# Nanobody substitutions on a helical face of RaiA

The nanobody covered a mostly helical surface of archaeal ribosome-associated translation inhibitor RaiA, where a hydrophobic patch was bordered by serines, lysines and aspartates. Every structure and every effect on binding described here was a computational prediction, and none was measured.

Target sequence: MEEESRKLGGNIELSGFRDIDSSSMIVLKKIIGNHARRISELAKKMENLHIILKPIHQREKSEKYEVHAKVLDGGKVYASEAVDRNLFVAIDDVLKRVQREME

Starting nanobody: QVQLVESGGGLVQAGGSLRLSCAASGFTVSSRINGWYRQAPGKQRELVAAILSDGRTYYADFVKGRFTISRGNAKNTVYLQMNSLSVEDTAVYYCATYELDDDDDDAIEYWGQGTQVTVSS

Here is the predicted structure of the unmutated complex.
Amino acid sequence: MEEESRKLGGNIELSGFRDIDSSSMIVLKKIIGNHARRISELAKKMENLHIILKPIHQREKSEKYEVHAKVLDGGKVYASEAVDRNLFVAIDDVLKRVQREME
Amino acid sequence: QVQLVESGGGLVQAGGSLRLSCAASGFTVSSRINGWYRQAPGKQRELVAAILSDGRTYYADFVKGRFTISRGNAKNTVYLQMNSLSVEDTAVYYCATYELDDDDDDAIEYWGQGTQVTVSS
């Protein structure tokens, strides 16, 4: 990933969110925080939750968001991806999917 | 001063509906992010729905199309219409808004006192 990453605390890292508006980021942080608590309950030793917003192919102008999530838990990696026109839904979905992989 | 007052909670049978209201003062609901949260006994507070100033909305997965967030600008009020309620929806429901800061980590949060929703089987 070529985008600058940022950390939210709690071993949570975001990549590809540079151009997301401040209002959206407030809501996204709440969604991510709720899921991170559940992921921490499922994990044995959560080391990192990494959420990656993939660049949208500008020529297509689809305005769909593709999001990937990776959880590093005691050396084991769980990963998922989701796509949606609504970024909040895409984030919610990708984090739900990674939780299912950990169950 | 920003104030949020929730109302419309109560006791309802499973399958029923409630409409929650969040009367706002000290700001215009259309100019900010507004959200509904809930907290069930023994659980942490969780986001139910949000509406941004430009009208975009978010719903938590557990809502499954049953709830609708909206706002009435004339009454400066945020609403949560809850349909097809089940016992799992029993919680104290809070409305919230956020004051944007130049630093996203420092957004100021304002909360109401909450309204109890109890769904009986």

The patch comprised target Ile26, Val27, Ile31 and Phe88. The binder's CDR2 lay over the Phe88 side, while CDR1 and CDR3 met at Ile26. Each mutant was built on and compared with the reference, meaning the best design up to that point.

## The CDR2 and CDR3 flanks

Given D104T, the model expected essentially unaltered binding. Neither aspartate nor threonine at this CDR3 position kept a steady contact with RaiA, so the charge appeared dispensable. The starting design remained the reference.

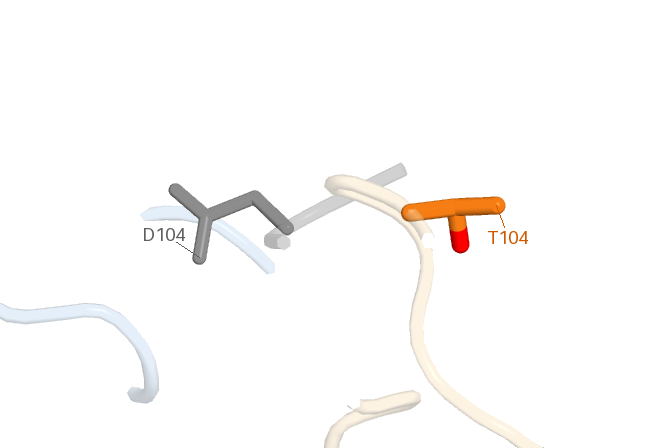
D104T, with the old binder laid onto the new pose, the old side chain gray and the new one orange; target residues, blue in other close-ups, were too distant to draw. Each close-up shows one of several predicted models, with close polar atoms joined by dashes; the text follows the consensus of the predictions, so the two can differ.

The L52I mutant's predicted grip on the target was looser than before, and it was dropped. Binder Leu52 in CDR2 had rested against target Ser23, Val27 and Phe88, whereas the mutant could not be placed reliably. Isoleucine is similarly hydrophobic but branches nearer the backbone, which suggested a problem of shape.

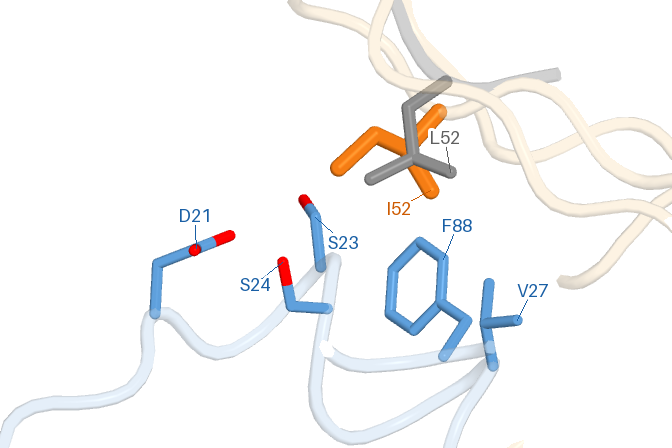
L52I beside target Asp21, Ser23, Ser24, Val27 and Phe88.

The computed verdict on R56K/Y98F/D105S was that it greatly weakened binding. Binder Arg56 had formed a salt bridge with target Asp21 and a hydrogen bond with Ser24. In CDR3, Tyr98 had lain against target Ile26 and Lys30, and binder Asp105 had paired with target Lys29. The mutant had no dependable pose, so the loss could not be assigned to one substitution, and none was kept.

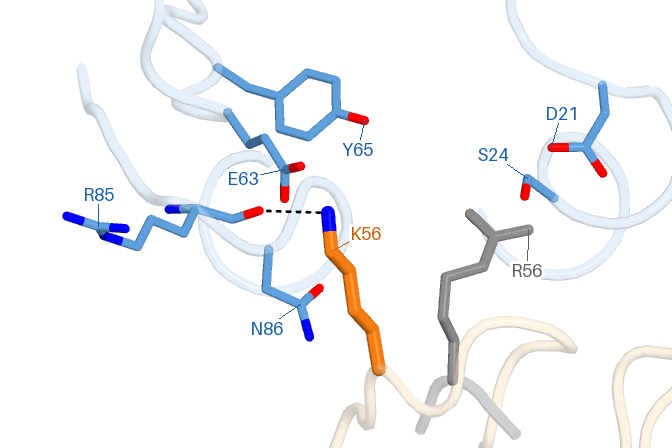
R56K with target Asp21, Ser24, Glu63, Tyr65, Arg85 and Asn86.

Y59F, when placed in the reference, left predicted binding about where it was. This CDR2 position made no lasting target contact with or without its hydroxyl. Binder Ile33 picked up a contact with target Val27 to no evident benefit, and the reference stood.

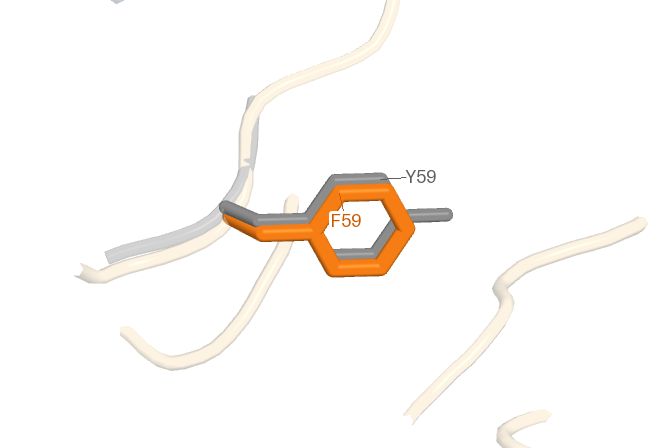
Y59F, with no target residue near enough to draw.

With Y98E installed, the nanobody was predicted to be a roughly equivalent binder. Glutamate still touched target Ile26 and replaced the ring's packing against target Lys30 with a salt bridge, while binder Tyr37 also came against that lysine. The charge pair may only have repaid the loss of the ring, and the substitution was not adopted.

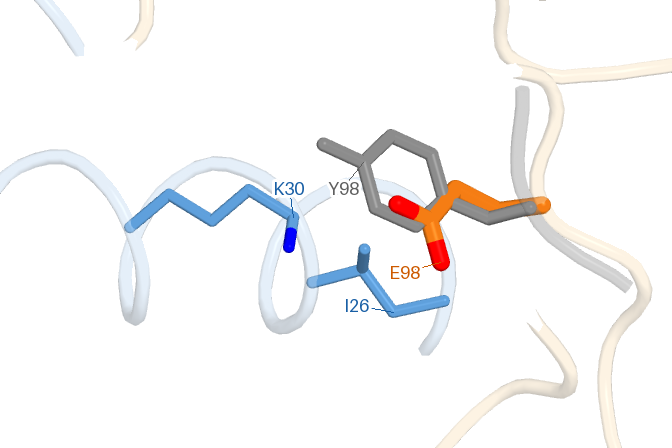
Y98E beside target Ile26 and Lys30.

By the model's reckoning, R56Y/D104L was a far weaker binder than the reference. Tyrosine could not reproduce the salt bridge from binder Arg56 to target Asp21, and no trustworthy pose emerged. Binder Asp104 had no steady contact and had tolerated threonine, making position 56 the likelier cause, though leucine at 104 was not tested alone. Both were discarded.

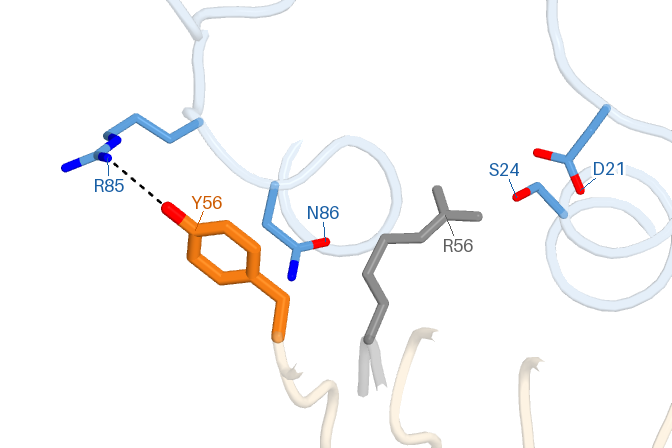
R56Y with target Asp21, Ser24, Arg85 and Asn86.

## The hydrophobic patch

Given Y58V/L100Y/D104S, the model expected sharply diminished binding, and the set was not kept. Binder Tyr58 had covered target Ile31 and Phe88 and hydrogen-bonded to Asp92, binder Leu100 had leaned on target Ile26, and binder Asp104 had no regular partner. Valine lacks the reach and hydroxyl of tyrosine, and a ring at 100 might have crowded the helix. Without a reliable pose, neither explanation could be confirmed.

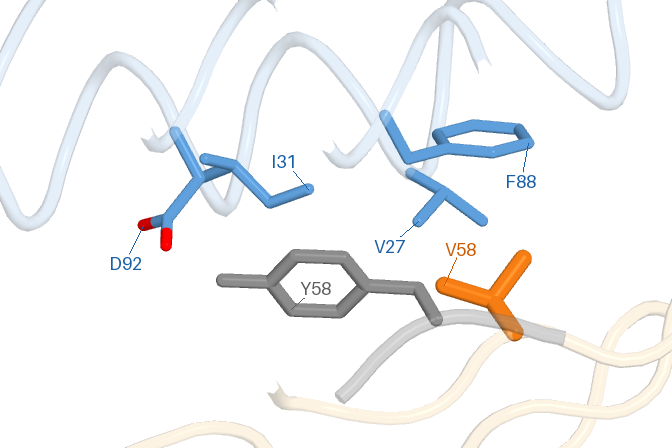
Y58V with target Val27, Ile31, Phe88 and Asp92.

The I33H mutant's modelled hold on RaiA was looser than that of the reference. Ile33 in CDR1 had sat against target Ser23 and Ile26, and with histidine the binder's placement became uncertain. A flat, polar ring probably suited this partly hydrophobic spot less well, and isoleucine stayed.

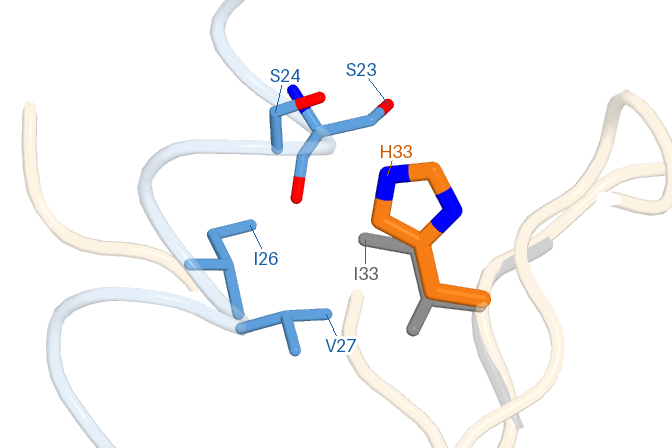
I33H, laid onto the earlier design's pose, with target Ser23, Ser24, Ile26 and Val27.

The prediction for L100S was that it left binding about unchanged. Binder Leu100 had packed against target Ile26, whereas serine only grazed that residue and Ser22. The leucine contact therefore seemed to contribute little in this background, but with no gain the reference was retained.

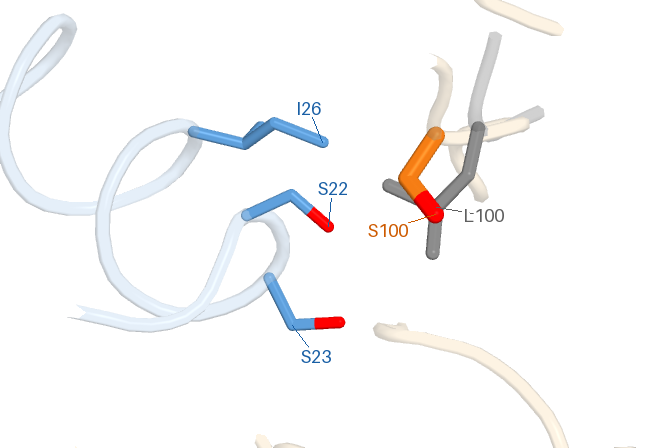
L100S beside target Ser22, Ser23 and Ile26.

## The charged border

Y98D, when placed in the reference, shifted predicted binding favorably, and this mutant became the new reference. Like the tyrosine, aspartate touched target Ile26, but it formed a salt bridge with target Lys30, which also gained a hydrogen bond from binder framework Tyr37. Glutamate had made the same bridge without benefit, so charge alone was an unlikely explanation. The shorter side chain may have held the lysine where Tyr37 could bond to it.

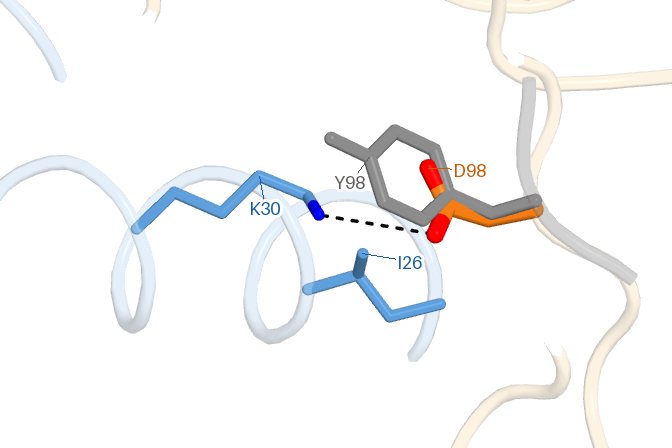
Y98D beside target Ile26 and Lys30.

With R56W/D105E/E109I installed, the nanobody was expected to be a much inferior binder. The substitutions removed the charges that had paired binder Arg56 with target Asp21 and binder Glu109 with target Lys30. Binder Asp105 had only brushed target Arg6 and Lys29 in this reference. The lost salt bridges were plausible causes, but the mutant could not be placed with confidence, and it was set aside.

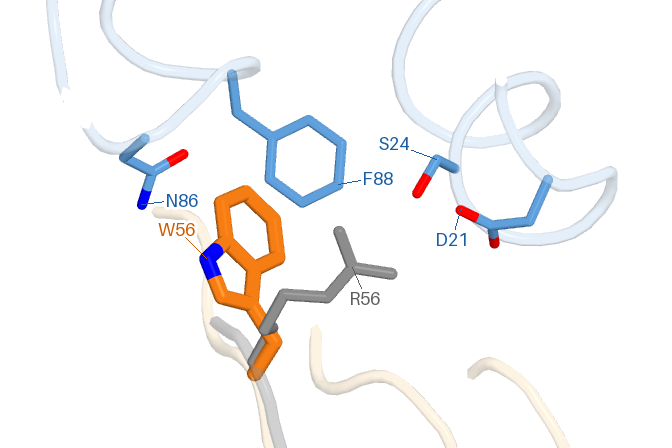
R56W, laid onto the earlier design's pose, with target Asp21, Ser24, Asn86 and Phe88.

## The edges near target Asn86 and Ser22

By the model's reckoning, T57V/I108T was a stronger binder than the reference, and both substitutions were carried forward. Binder position 57 skimmed target Asn86 and Phe88 as either threonine or valine, and binder position 108 had no steady contact before or after. The contacts did not explain the gain, and neither substitution was tested alone.

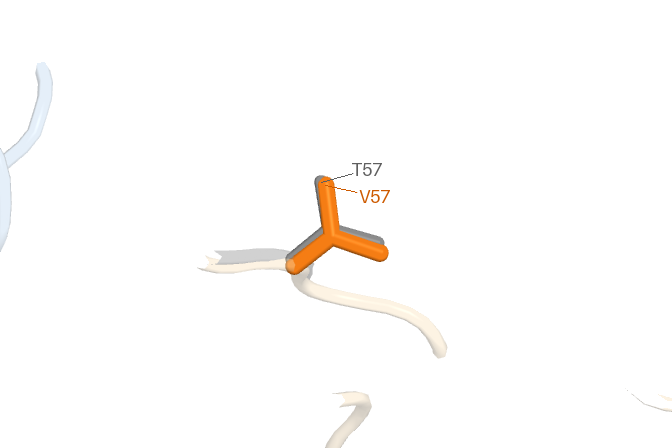
T57V, with no target residue close enough to show.

Given L100S/A107N, the model expected diminished binding, and the reference was unchanged. Binder Leu100, by then resting on target Ser22 and Ile26, gave way to a serine that made a backbone hydrogen bond with Ser22 and also bonded to Ser23. Asparagine lost the contact of binder Ala107 with target Ile26, and binder Asp105 lost its links to target Arg6 and Lys29. The new polar bonds apparently did not make up for uncovering Ile26 and loosening CDR3.

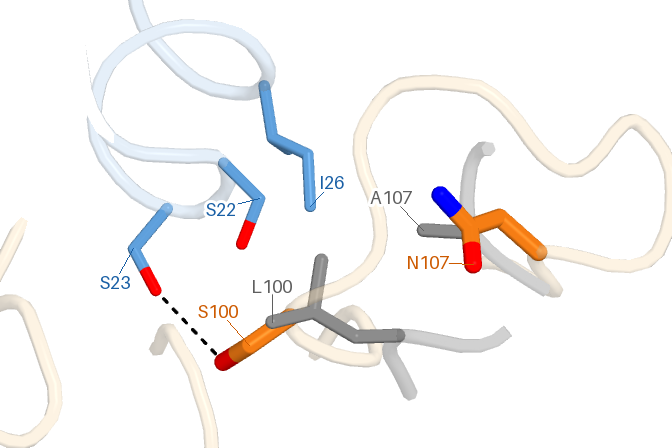
L100S/A107N with target Ser22, Ser23 and Ile26.

The L52V/S53P/R56M mutant's predicted grip was tighter than before, and it became the reference. Binder Val52 kept the leucine's contacts with target Ser23 and Phe88 but not Val27. Binder Pro53 met target Ser23, where the original serine had no steady partner. Binder Met56 gave up the arginine's bonds to target Asp21 and Ser24 and lay against Asn86 and Phe88 instead.

Elsewhere, binder Val57 gained a backbone hydrogen bond with target Asn86, and binder Asp104 settled against target Ser22. On the other hand, binder Asp54 approached the like-charged target Asp21, binder Tyr37 stopped packing against target Lys30, and binder Gln44 lost its hydrogen bond to target Arg37. Added cover for Phe88 and a proline-stiffened CDR2 may have outweighed these costs, but no single substitution could be credited.

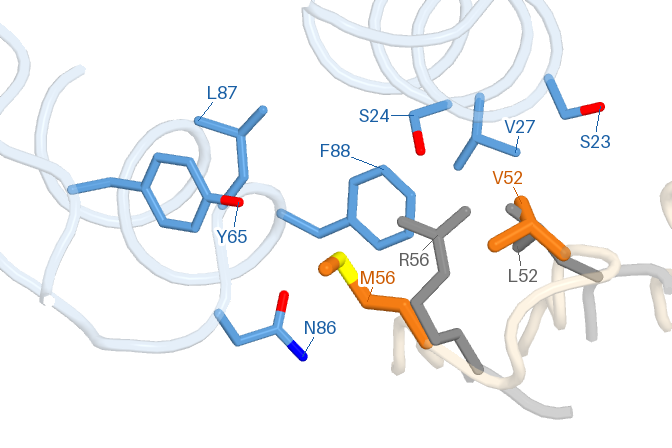
L52V/R56M with target Ser23, Ser24, Val27, Tyr65, Asn86, Leu87 and Phe88.

## The loops around target Lys29 and Phe88

The model's estimate was that D104A/D105Y/E109F weakened binding severely. Binder Asp104 had touched target Ser22, binder Asp105 had shared a backbone hydrogen bond with target Lys29, and binder Glu109 had paired with target Lys30. No dependable pose remained, and the set was dropped. Stripping acidic residues from a loop that faced lysines probably removed useful attraction.

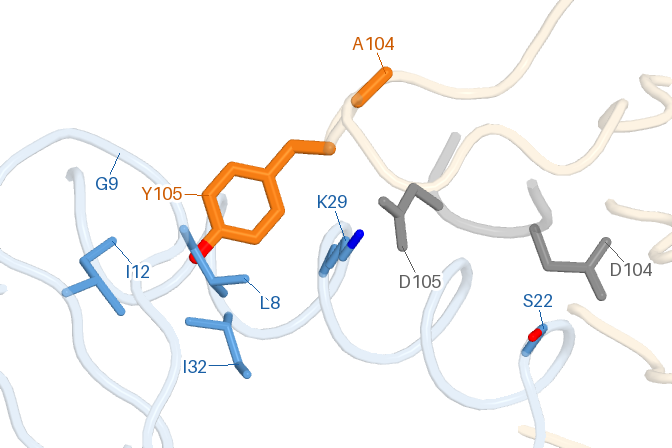
D104A/D105Y, laid onto the earlier design's pose, with target Leu8, Gly9, Ile12, Ser22, Lys29 and Ile32.

M56Q/L100S, when placed in the reference, shifted computed binding very unfavorably and was not kept. Where binder Met56 had covered target Asn86 and Phe88, glutamine made only glancing contact with target Ser24. Binder Ser100 exchanged the leucine's packing against target Ser22 and Ile26 for a backbone hydrogen bond with Ser22, and binder Asp104 and Asp105 lost their contacts. L100S alone had been neutral, which pointed toward glutamine, although leucine may have mattered more in this background.

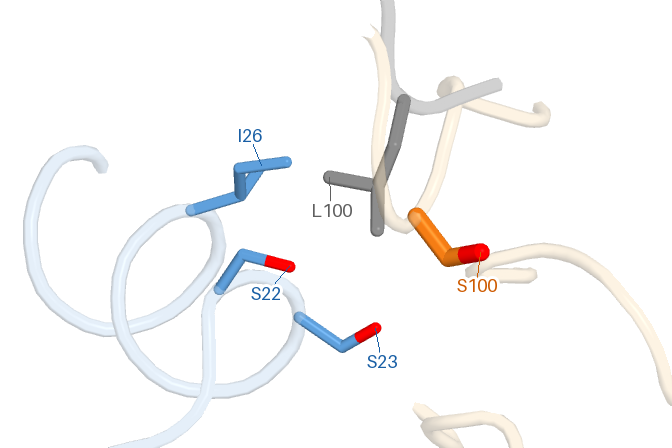
L100S with target Ser22, Ser23 and Ile26.

With I33L/M56N installed, the nanobody was predicted to be an inferior binder, and neither substitution was adopted. Binder Leu33 touched target Ile26 and Val27 instead of Ser23 and Ile26, and binder Tyr58 also reached Val27. Binder Asn56 stayed against target Phe88 and hydrogen-bonded to Asn86 in place of packing against it. These contacts looked reasonable, but CDR3 again lost its links from Asp104 and Asp105 to target Ser22 and Lys29, which may have contributed to the decline.

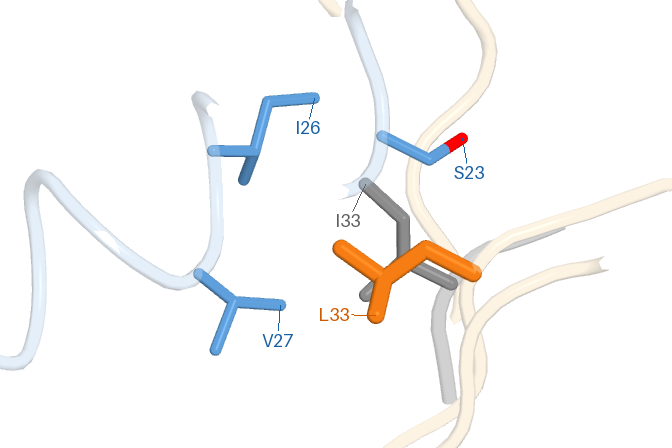
I33L beside target Ser23, Ile26 and Val27.

## The whole interface

The best design carried L52V/S53P/R56M/T57V/Y98D/I108T. It was predicted to bind far better than the starting nanobody, and its interface was modelled with confidence.

Final sequence: QVQLVESGGGLVQAGGSLRLSCAASGFTVSSRINGWYRQAPGKQRELVAAIVPDGMVYYADFVKGRFTISRGNAKNTVYLQMNSLSVEDTAVYYCATDELDDDDDDATEYWGQGTQVTVSS

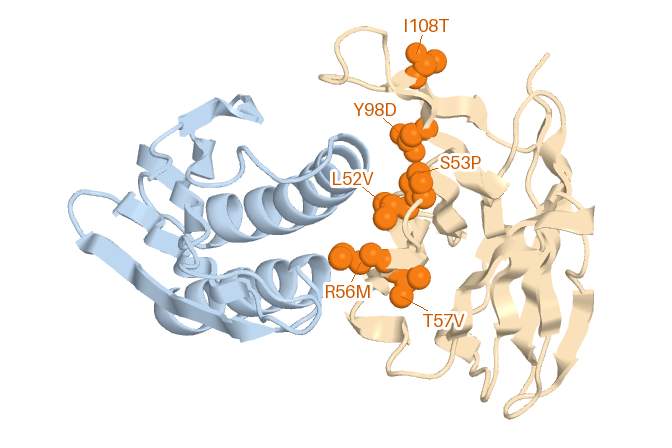
The final complex, with RaiA pale blue, the binder pale orange and side chains that differ from the start as orange spheres.

On this surface, the predictions favored nonpolar cover for the hydrophobic patch. Binder Ile33, Leu100 and Ala107 surrounded target Ile26, binder Ala50 met target Val27, and binder Val52, Met56 and Tyr58 gathered on target Phe88. Methionine at 56 was favored in the company of Val52 and Pro53, and Val57 together with Thr108, so these were supported only as sets.

At the border, they favored an acidic CDR3 facing the lysines. Target Lys30 was best served by a short aspartate at binder position 98, alongside binder Glu109 and a hydrogen bond from Tyr37.

The predictions argued against histidine at binder position 33 and isoleucine at 52. With less certainty, because the substitutions came in groups, they also argued against aromatic, amide or lysine side chains at 56, a small residue at 58, asparagine at 107 and hydrophobic replacements for Glu109. New hydrogen bonds brought no net predicted gain in mutants where CDR3 lost its other contacts with the target.